A nanobody against a four-helix bundle from Dialister

Our starting design is a nanobody that lies across the helices of a four-helix bundle protein from Dialister. Every structure here is predicted, and each effect on binding is a judgement from how the modelled interface scored, with nothing measured.

The target, possibly one domain of the protein: MSDYRNLKVWHKSRQVTRQVYLLCQNLPDYEKFGLRSQMQRAAVSVSSNITEGSERYHYKEFIHFLEFAKASSSELENQLILCKDLNFFTYEQIKPTLELNSEVRQMINGLIRYLRQRTAEEKN

The starting nanobody: QVQLVESGGGLVQAGDSLRLSCAASGLTSSNFALGWFRQAPGREREFVASIDWSEGTTYGTDSVKGRFAISRDNAKNTMYLQMNSLKPEDTAVYYCAALWDDSRGQITGYWGQGTQVTVSS

Backbone model:
Amino acid sequence: MSDYRNLKVWHKSRQVTRQVYLLCQNLPDYEKFGLRSQMQRAAVSVSSNITEGSERYHYKEFIHFLEFAKASSSELENQLILCKDLNFFTYEQIKPTLELNSEVRQMINGLIRYLRQRTAEEKN
Amino acid sequence: QVQLVESGGGLVQAGDSLRLSCAASGLTSSNFALGWFRQAPGREREFVASIDWSEGTTYGTDSVKGRFAISRDNAKNTMYLQMNSLKPEDTAVYYCAALWDDSRGQITGYWGQGTQVTVSS
Repeated sequence: MSDYRNLKVWHKSRQVTRQVYLLCQNLPDYEKFGLRSQMQRAAVSVSSNITEGSERYHYKEFIHFLEFAKASSSELENQLILCKDLNFFTYEQIKPTLELNSEVRQMINGLIRYLRQRTAEEKN
Repeated sequence: QVQLVESGGGLVQAGDSLRLSCAASGLTSSNFALGWFRQAPGREREFVASIDWSEGTTYGTDSVKGRFAISRDNAKNTMYLQMNSLKPEDTAVYYCAALWDDSRGQITGYWGQGTQVTVSS
């Protein structure tokens, strides 16, 4: 497998993590163990799952971890929207992070499609 | 120890420009992000713009796009916010914030003391 440090999706996912942590500095202290911690864990999980999947020997296993990364990205999206719903942030304040996270999810989908195609070609 | 020092605020007239600086000291790695937040009287603190230091990518809210530009000086660990075409609604205390990855791999957030920007009509 290729070195995960060469994956654009991995670099982009780390940008998401840094932006989430920066934004979370502005959450109320009473959310320290609530939304703040949940968002931070979800963001870290995206890059962590990309990394772990990239270390797997078989493409099928890599795809499995990429699905977990995609799920974590969707969880983060929900939590950002909840921050808007609870009036912790406005849509304008979370929009840049939402767009960055959406870009990462699209890159994950593209990588999954690529890997599935490679697996199907090998069977043929 | 990480310290953030904002400067460049002041009183200006609508249409004027200002350049804010945030000097970050005590940073020992390039894995950080710096951002600008602002808080107008009677309002919640809001995100304005940020820069991911390791990748150099910048982000800003739609309300300031086209008018504000964020940039950096890597040698000085200094972030700038160039504010053009200032409007009275830009009046606020502007805060620098940092997300820092210390030498032990722990992620810590920091706030500056803020610099006042006042835009008169």

Numbering runs sequentially along each chain, without an antibody scheme. In CDR2, the binder's D52 forms a salt bridge with target R18, while S50, S54 and T57 hydrogen-bond to target Q19, R18 and Q15, and Y59 rests on target Q19, P96 and L100. In CDR3, L99 lies against target R18 and Y21, and I107 against Y21. The framework joins in, with F37 on target L22 and N26, F47 on L23 and Q93, and W111 on Q25. Each trial mutates the best design so far, the incumbent.

The first trial, A97T, ranks lower than the start. The binder's A97, at the base of CDR3, only grazes target L22 and Q25. With threonine there is no reliable pose to inspect, but a branched side chain may be too bulky here.

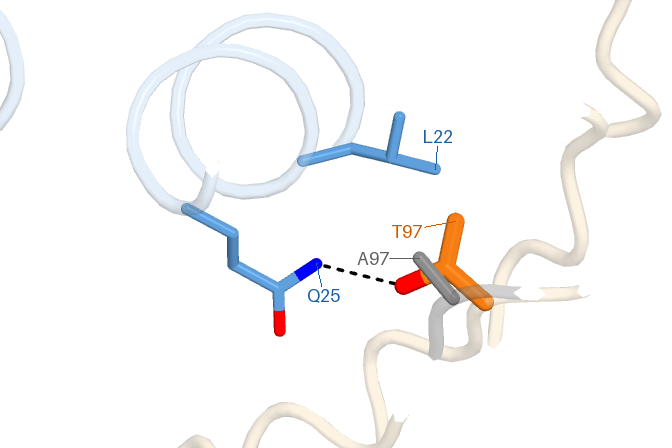
A97T beside target L22 and Q25, with the old side chain in gray, the new one in orange and target residues in blue. In every panel, a dashed line is a polar contact in that particular model; the text goes by what most predictions agree on, which may be fewer bonds.

Trial 2, Y59S+G109R, is a poorer predicted binder. Serine removes the ring that covers target Q19, P96 and L100, and arginine replaces a glycine at the edge of target Q25. The complex is no longer modelled with confidence, and either mutation could be responsible.

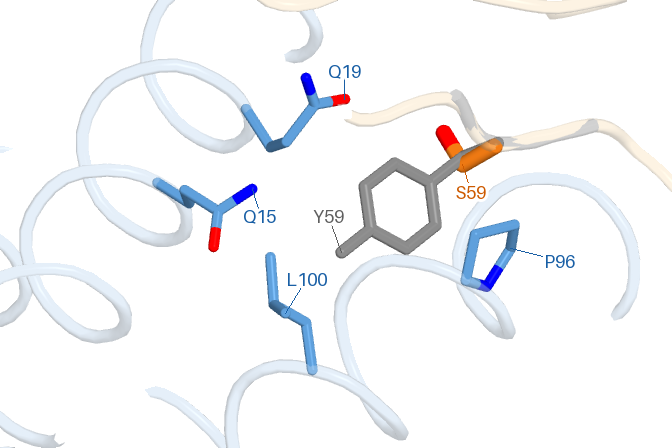
Y59S laid onto the earlier pose, with target Q15, Q19, P96 and L100.

In trial 3, L34I+Y59W scores below the incumbent. The binder's L34 has only a glancing contact with target L22, and tryptophan puts a larger ring where tyrosine meets target P96 and L100. With an uncertain pose and both changes made together, we cannot assign the loss.

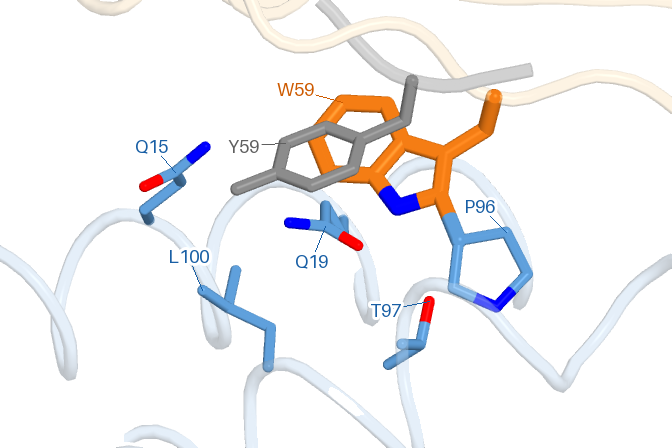
Y59W with target Q15, Q19, P96, T97 and L100.

Trial 4 makes A98S, which ranks worse. The alanine sits just within reach of target L22 and Q25. Serine adds a hydroxyl that may lack a partner there, though the placement is too uncertain to tell.

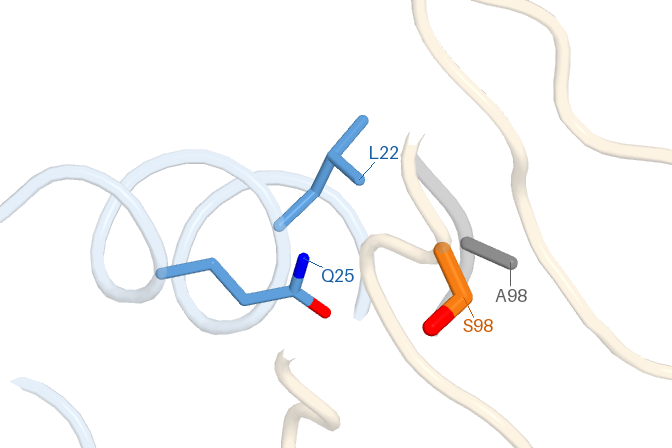
A98S laid onto the earlier pose, with target L22 and Q25.

T57N, in trial 5, also ranks lower. Threonine hydrogen-bonds to target Q15. Asparagine can make such bonds too, but with different geometry, and the variant finds no dependable pose. Polarity alone is evidently not enough here.

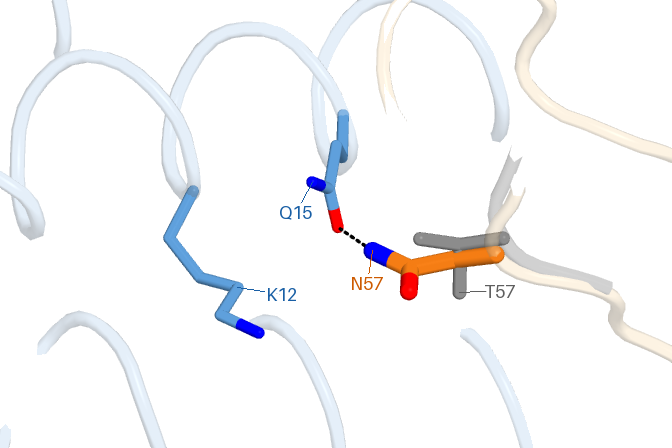
T57N near target K12 and Q15.

With G35A, trial 6 gives a poorer predicted binder. This CDR1 glycine just brushes target L22, and adding a methyl group leaves the docking uncertain. Its lack of a side chain may be what makes room for the leucine.

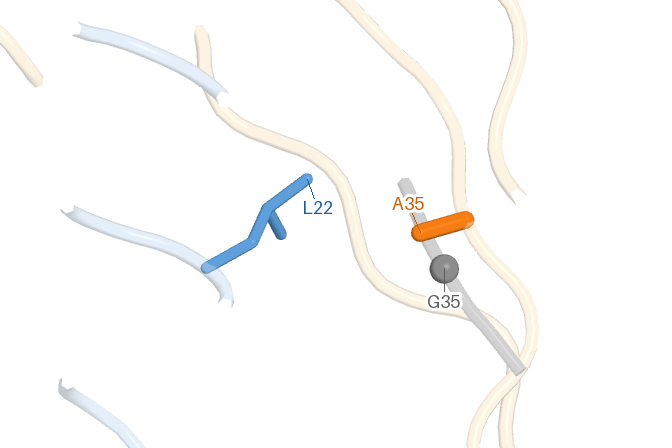
G35A next to target L22.

Trial 7, A98D+L99N, scores below the incumbent. It puts a charge near target L22 and swaps the leucine lying on target R18 and Y21 for an amide. No trustworthy pose results. Burying polar groups on a largely nonpolar patch is a plausible cost, though the mutations cannot be separated.

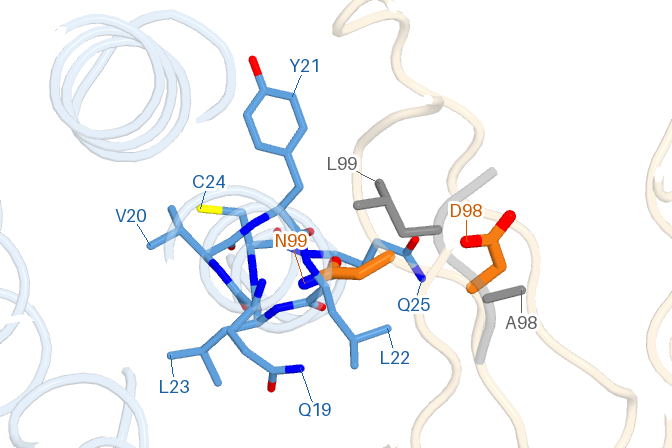
A98D+L99N laid onto the earlier pose, with the target stretch from Q19 to Q25.

Trial 8 makes D101E, a far better predicted binder. The aspartate in CDR3 has no consistent contact with the target, whereas glutamate forms a salt bridge with target R14. The charge is unchanged, so the extra methylene probably supplies the reach that was missing. This design becomes the incumbent.

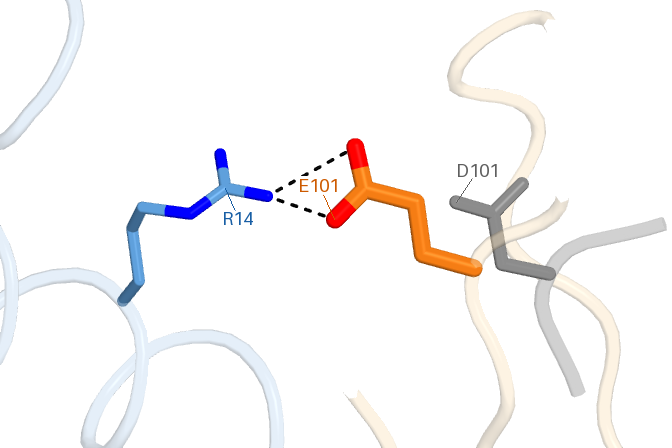
D101E with target R14.

G109N, in trial 9, ranks far lower than that design. The glycine scarcely meets target Q25, yet with asparagine the pose becomes unreliable. The contacts do not explain so large a drop; perhaps the loop needs glycine's backbone freedom.

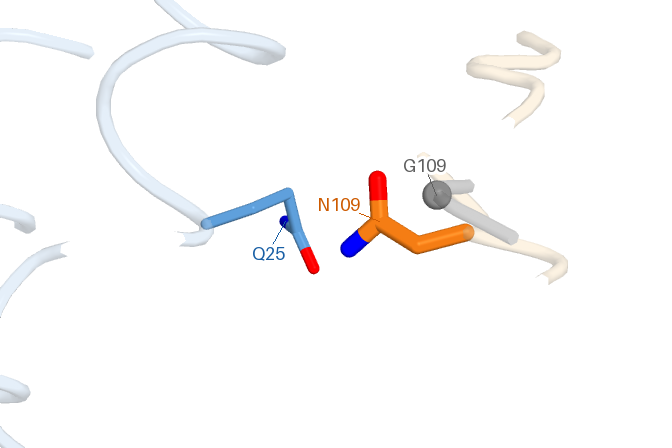
G109N beside target Q25.

Trial 10, E101W, scores far below the incumbent. Tryptophan cannot form the salt bridge with target R14, and the complex loses its well-defined pose. That fits the idea that this position needs a negative charge with enough reach.

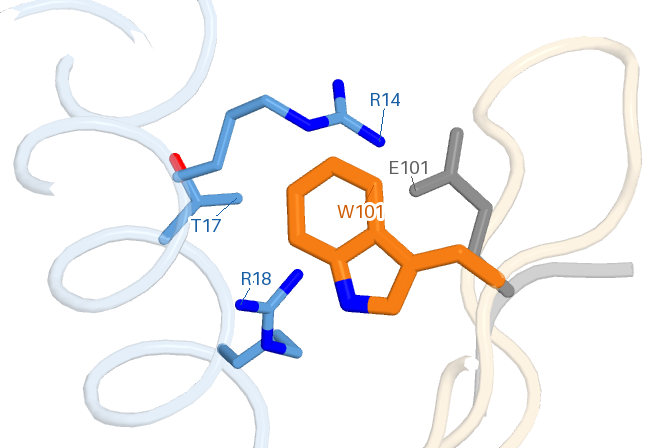
E101W laid onto the earlier pose, with target R14, T17 and R18.

In trial 11, S50N ranks far worse. The small serine hydrogen-bonds to target Q19, and the asparagine variant cannot be placed with confidence. The larger amide may not fit where the hydroxyl does.

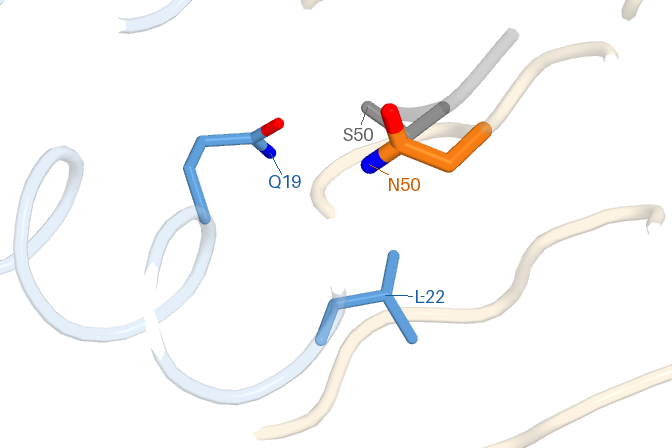
S50N with target Q19 and L22.

Trial 12 makes I107F, which scores above the incumbent. Isoleucine lies against target Y21 alone, while phenylalanine covers T17 as well, so the broad ring seems to suit this helix face. Elsewhere, the binder's E101 gains a salt bridge with target R18, E55 a hydrogen bond to target Q15, and A98 a backbone hydrogen bond to target Q25, although Y59 loses its packing on target Q19. We carry I107F forward with D101E.

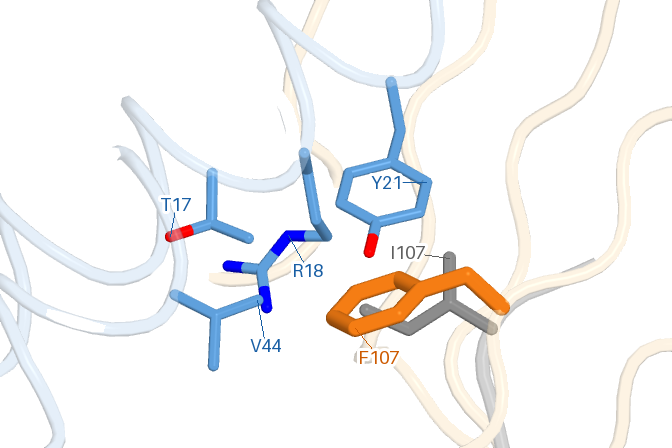
I107F with target T17, R18, Y21 and V44.

E55Q+Y59H, in trial 13, is a poorer predicted binder. Glutamine rests against target H11 and Q15 but lacks the glutamate's hydrogen bond to Q15. Histidine keeps the tyrosine's hydrogen bond to Q15 and its contact with target L100, and adds P96. The binder's S54 also loses its bond to target R18. A weakened polar network could explain the result, but neither mutation is isolated.

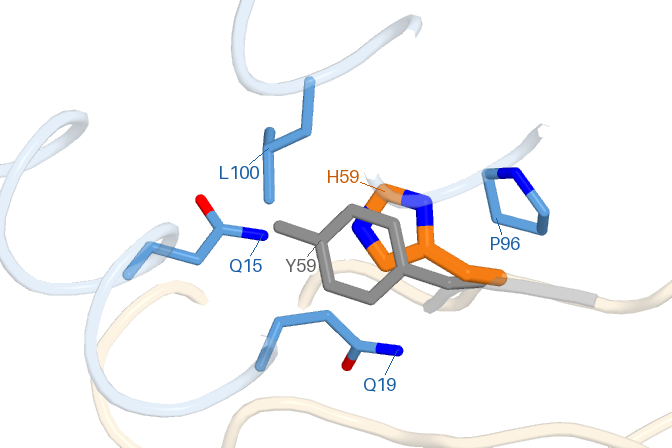
Y59H with target Q15, Q19, P96 and L100.

Trial 14, L99V, ranks about level with the incumbent. Valine touches the same target residues as leucine: R18, Y21 and L22. Nearby gains and losses seem to cancel, with the binder's F107 reaching target R18, for example, while T57 loses its bond to target Q15. The incumbent stays.

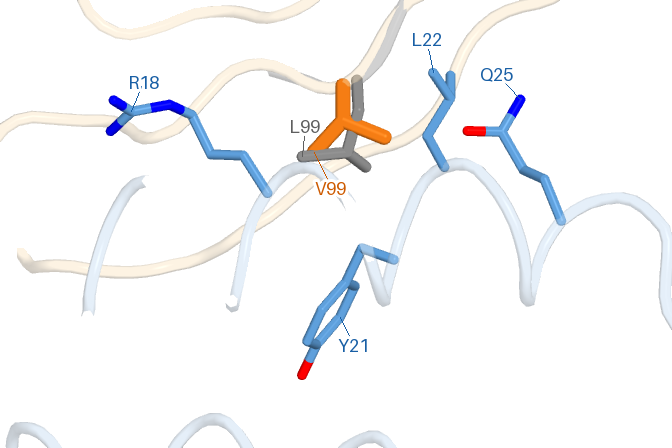
L99V with target R18, Y21, L22 and Q25.

In trial 15, L99W+E101W ranks far lower. A bulky ring replaces the leucine on target R18, Y21 and L22, the salt bridges to target R14 and R18 are given up, and no convincing pose remains. E101W was already very costly alone, so we learn little about L99W.

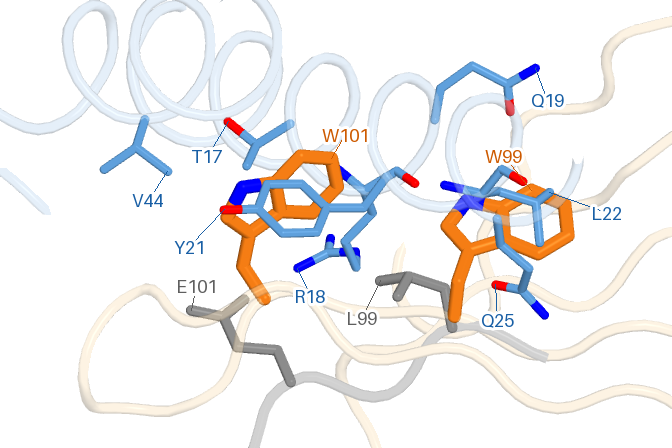
L99W+E101W laid onto the earlier pose, with target residues including T17, R18, Y21, L22 and V44.

Trial 16, T57R+L99V, is a better predicted binder. In place of threonine's hydrogen bond to target Q15, arginine lies along target L100 and forms a salt bridge with E103, despite coming near the positive K12. Valine keeps the leucine's contacts. The binder's E46 and the backbone of F47 gain hydrogen bonds to target Q93, and S54 gains one to target Q15, while Y59 loses its bond to Q15 and some framework packing goes. Since L99V alone made little difference, T57R is the likely source of the gain. Both mutations join the incumbent.

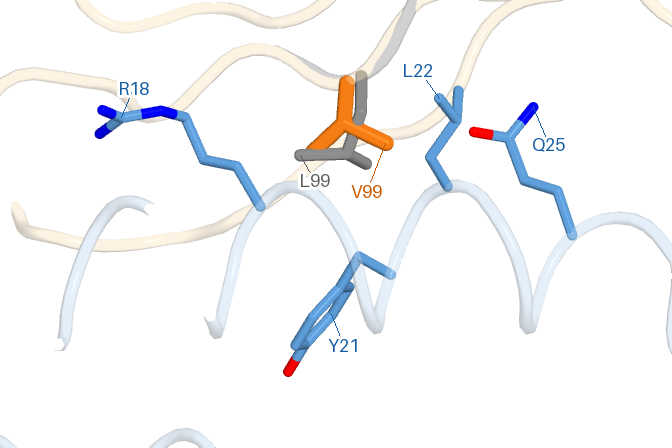
L99V in the paired variant, with target R18, Y21, L22 and Q25.

F107Y, in trial 17, scores about the same. In the incumbent, phenylalanine spans target R14, T17, R18, Y21 and V44. Tyrosine keeps T17, R18 and Y21, which suggests that the ring matters and the hydroxyl adds little. Phenylalanine stays.

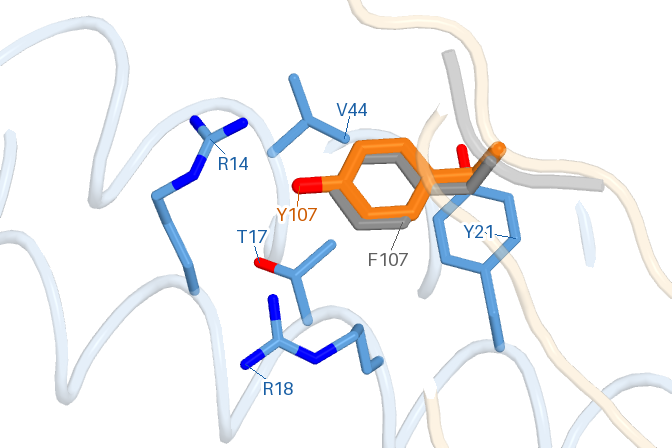
F107Y with target R14, T17, R18, Y21 and V44.

Trial 18 makes E55Y, which ranks worse. Glutamate here forms a salt bridge with target K12 and a hydrogen bond with Q15. Tyrosine trades these for a hydrogen bond to target H11 and packing on H11 and Q15. The binder's F47 and S54 lose their bonds to target Q93 and Q15, and D62 comes near the like-charged target E92. As with the earlier glutamine, removing the acid near this basic stretch appears unfavorable.

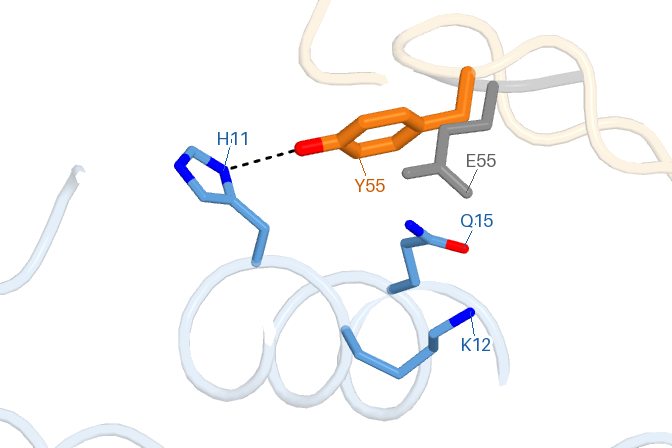
E55Y with target H11, K12 and Q15.

The best design overall comes from trial 16 and carries T57R+L99V+D101E+I107F. It is a far better predicted binder than the start, with a confidently modelled interface.

Its sequence: QVQLVESGGGLVQAGDSLRLSCAASGLTSSNFALGWFRQAPGREREFVASIDWSEGRTYGTDSVKGRFAISRDNAKNTMYLQMNSLKPEDTAVYYCAAVWEDSRGQFTGYWGQGTQVTVSS

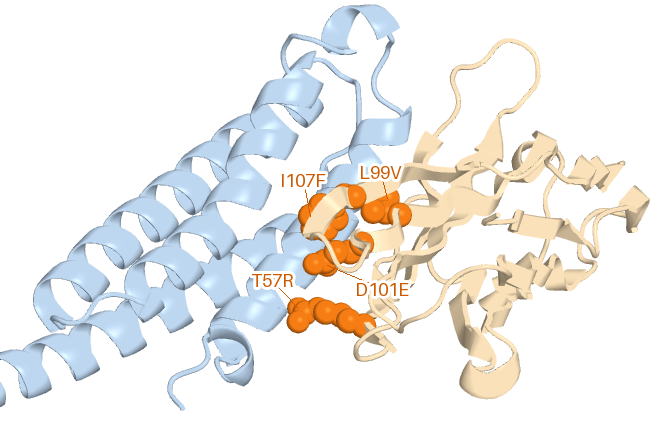
The whole final complex, with the target in pale blue, the binder in pale orange and the side chains that differ from the start as orange spheres.

So what does this target want? The predictions favor acids facing its basic residues: a glutamate at binder position 101, long enough to reach target R14 and R18, with D52 on R18 and E55 on K12. They favor an arginine at 57, which reaches across target L100 to E103. Against the helix face around target Y21, they favor an aromatic ring at binder position 107, phenylalanine or tyrosine, beside leucine or valine at 99. The binder's S50 on target Q19 is best kept small. Y59 and the framework's F37, F47 and W111 complete the packing, though none is tested by a single mutation.

The predictions argue against replacing the acids at binder positions 55 and 101 with aromatic rings, and against asparagine at 50 or 57. They also discourage enlarging the binder's G35, A97, A98 and G109 near target L22 and Q25. Those small residues make little contact, yet every variant that builds on them ranks lower.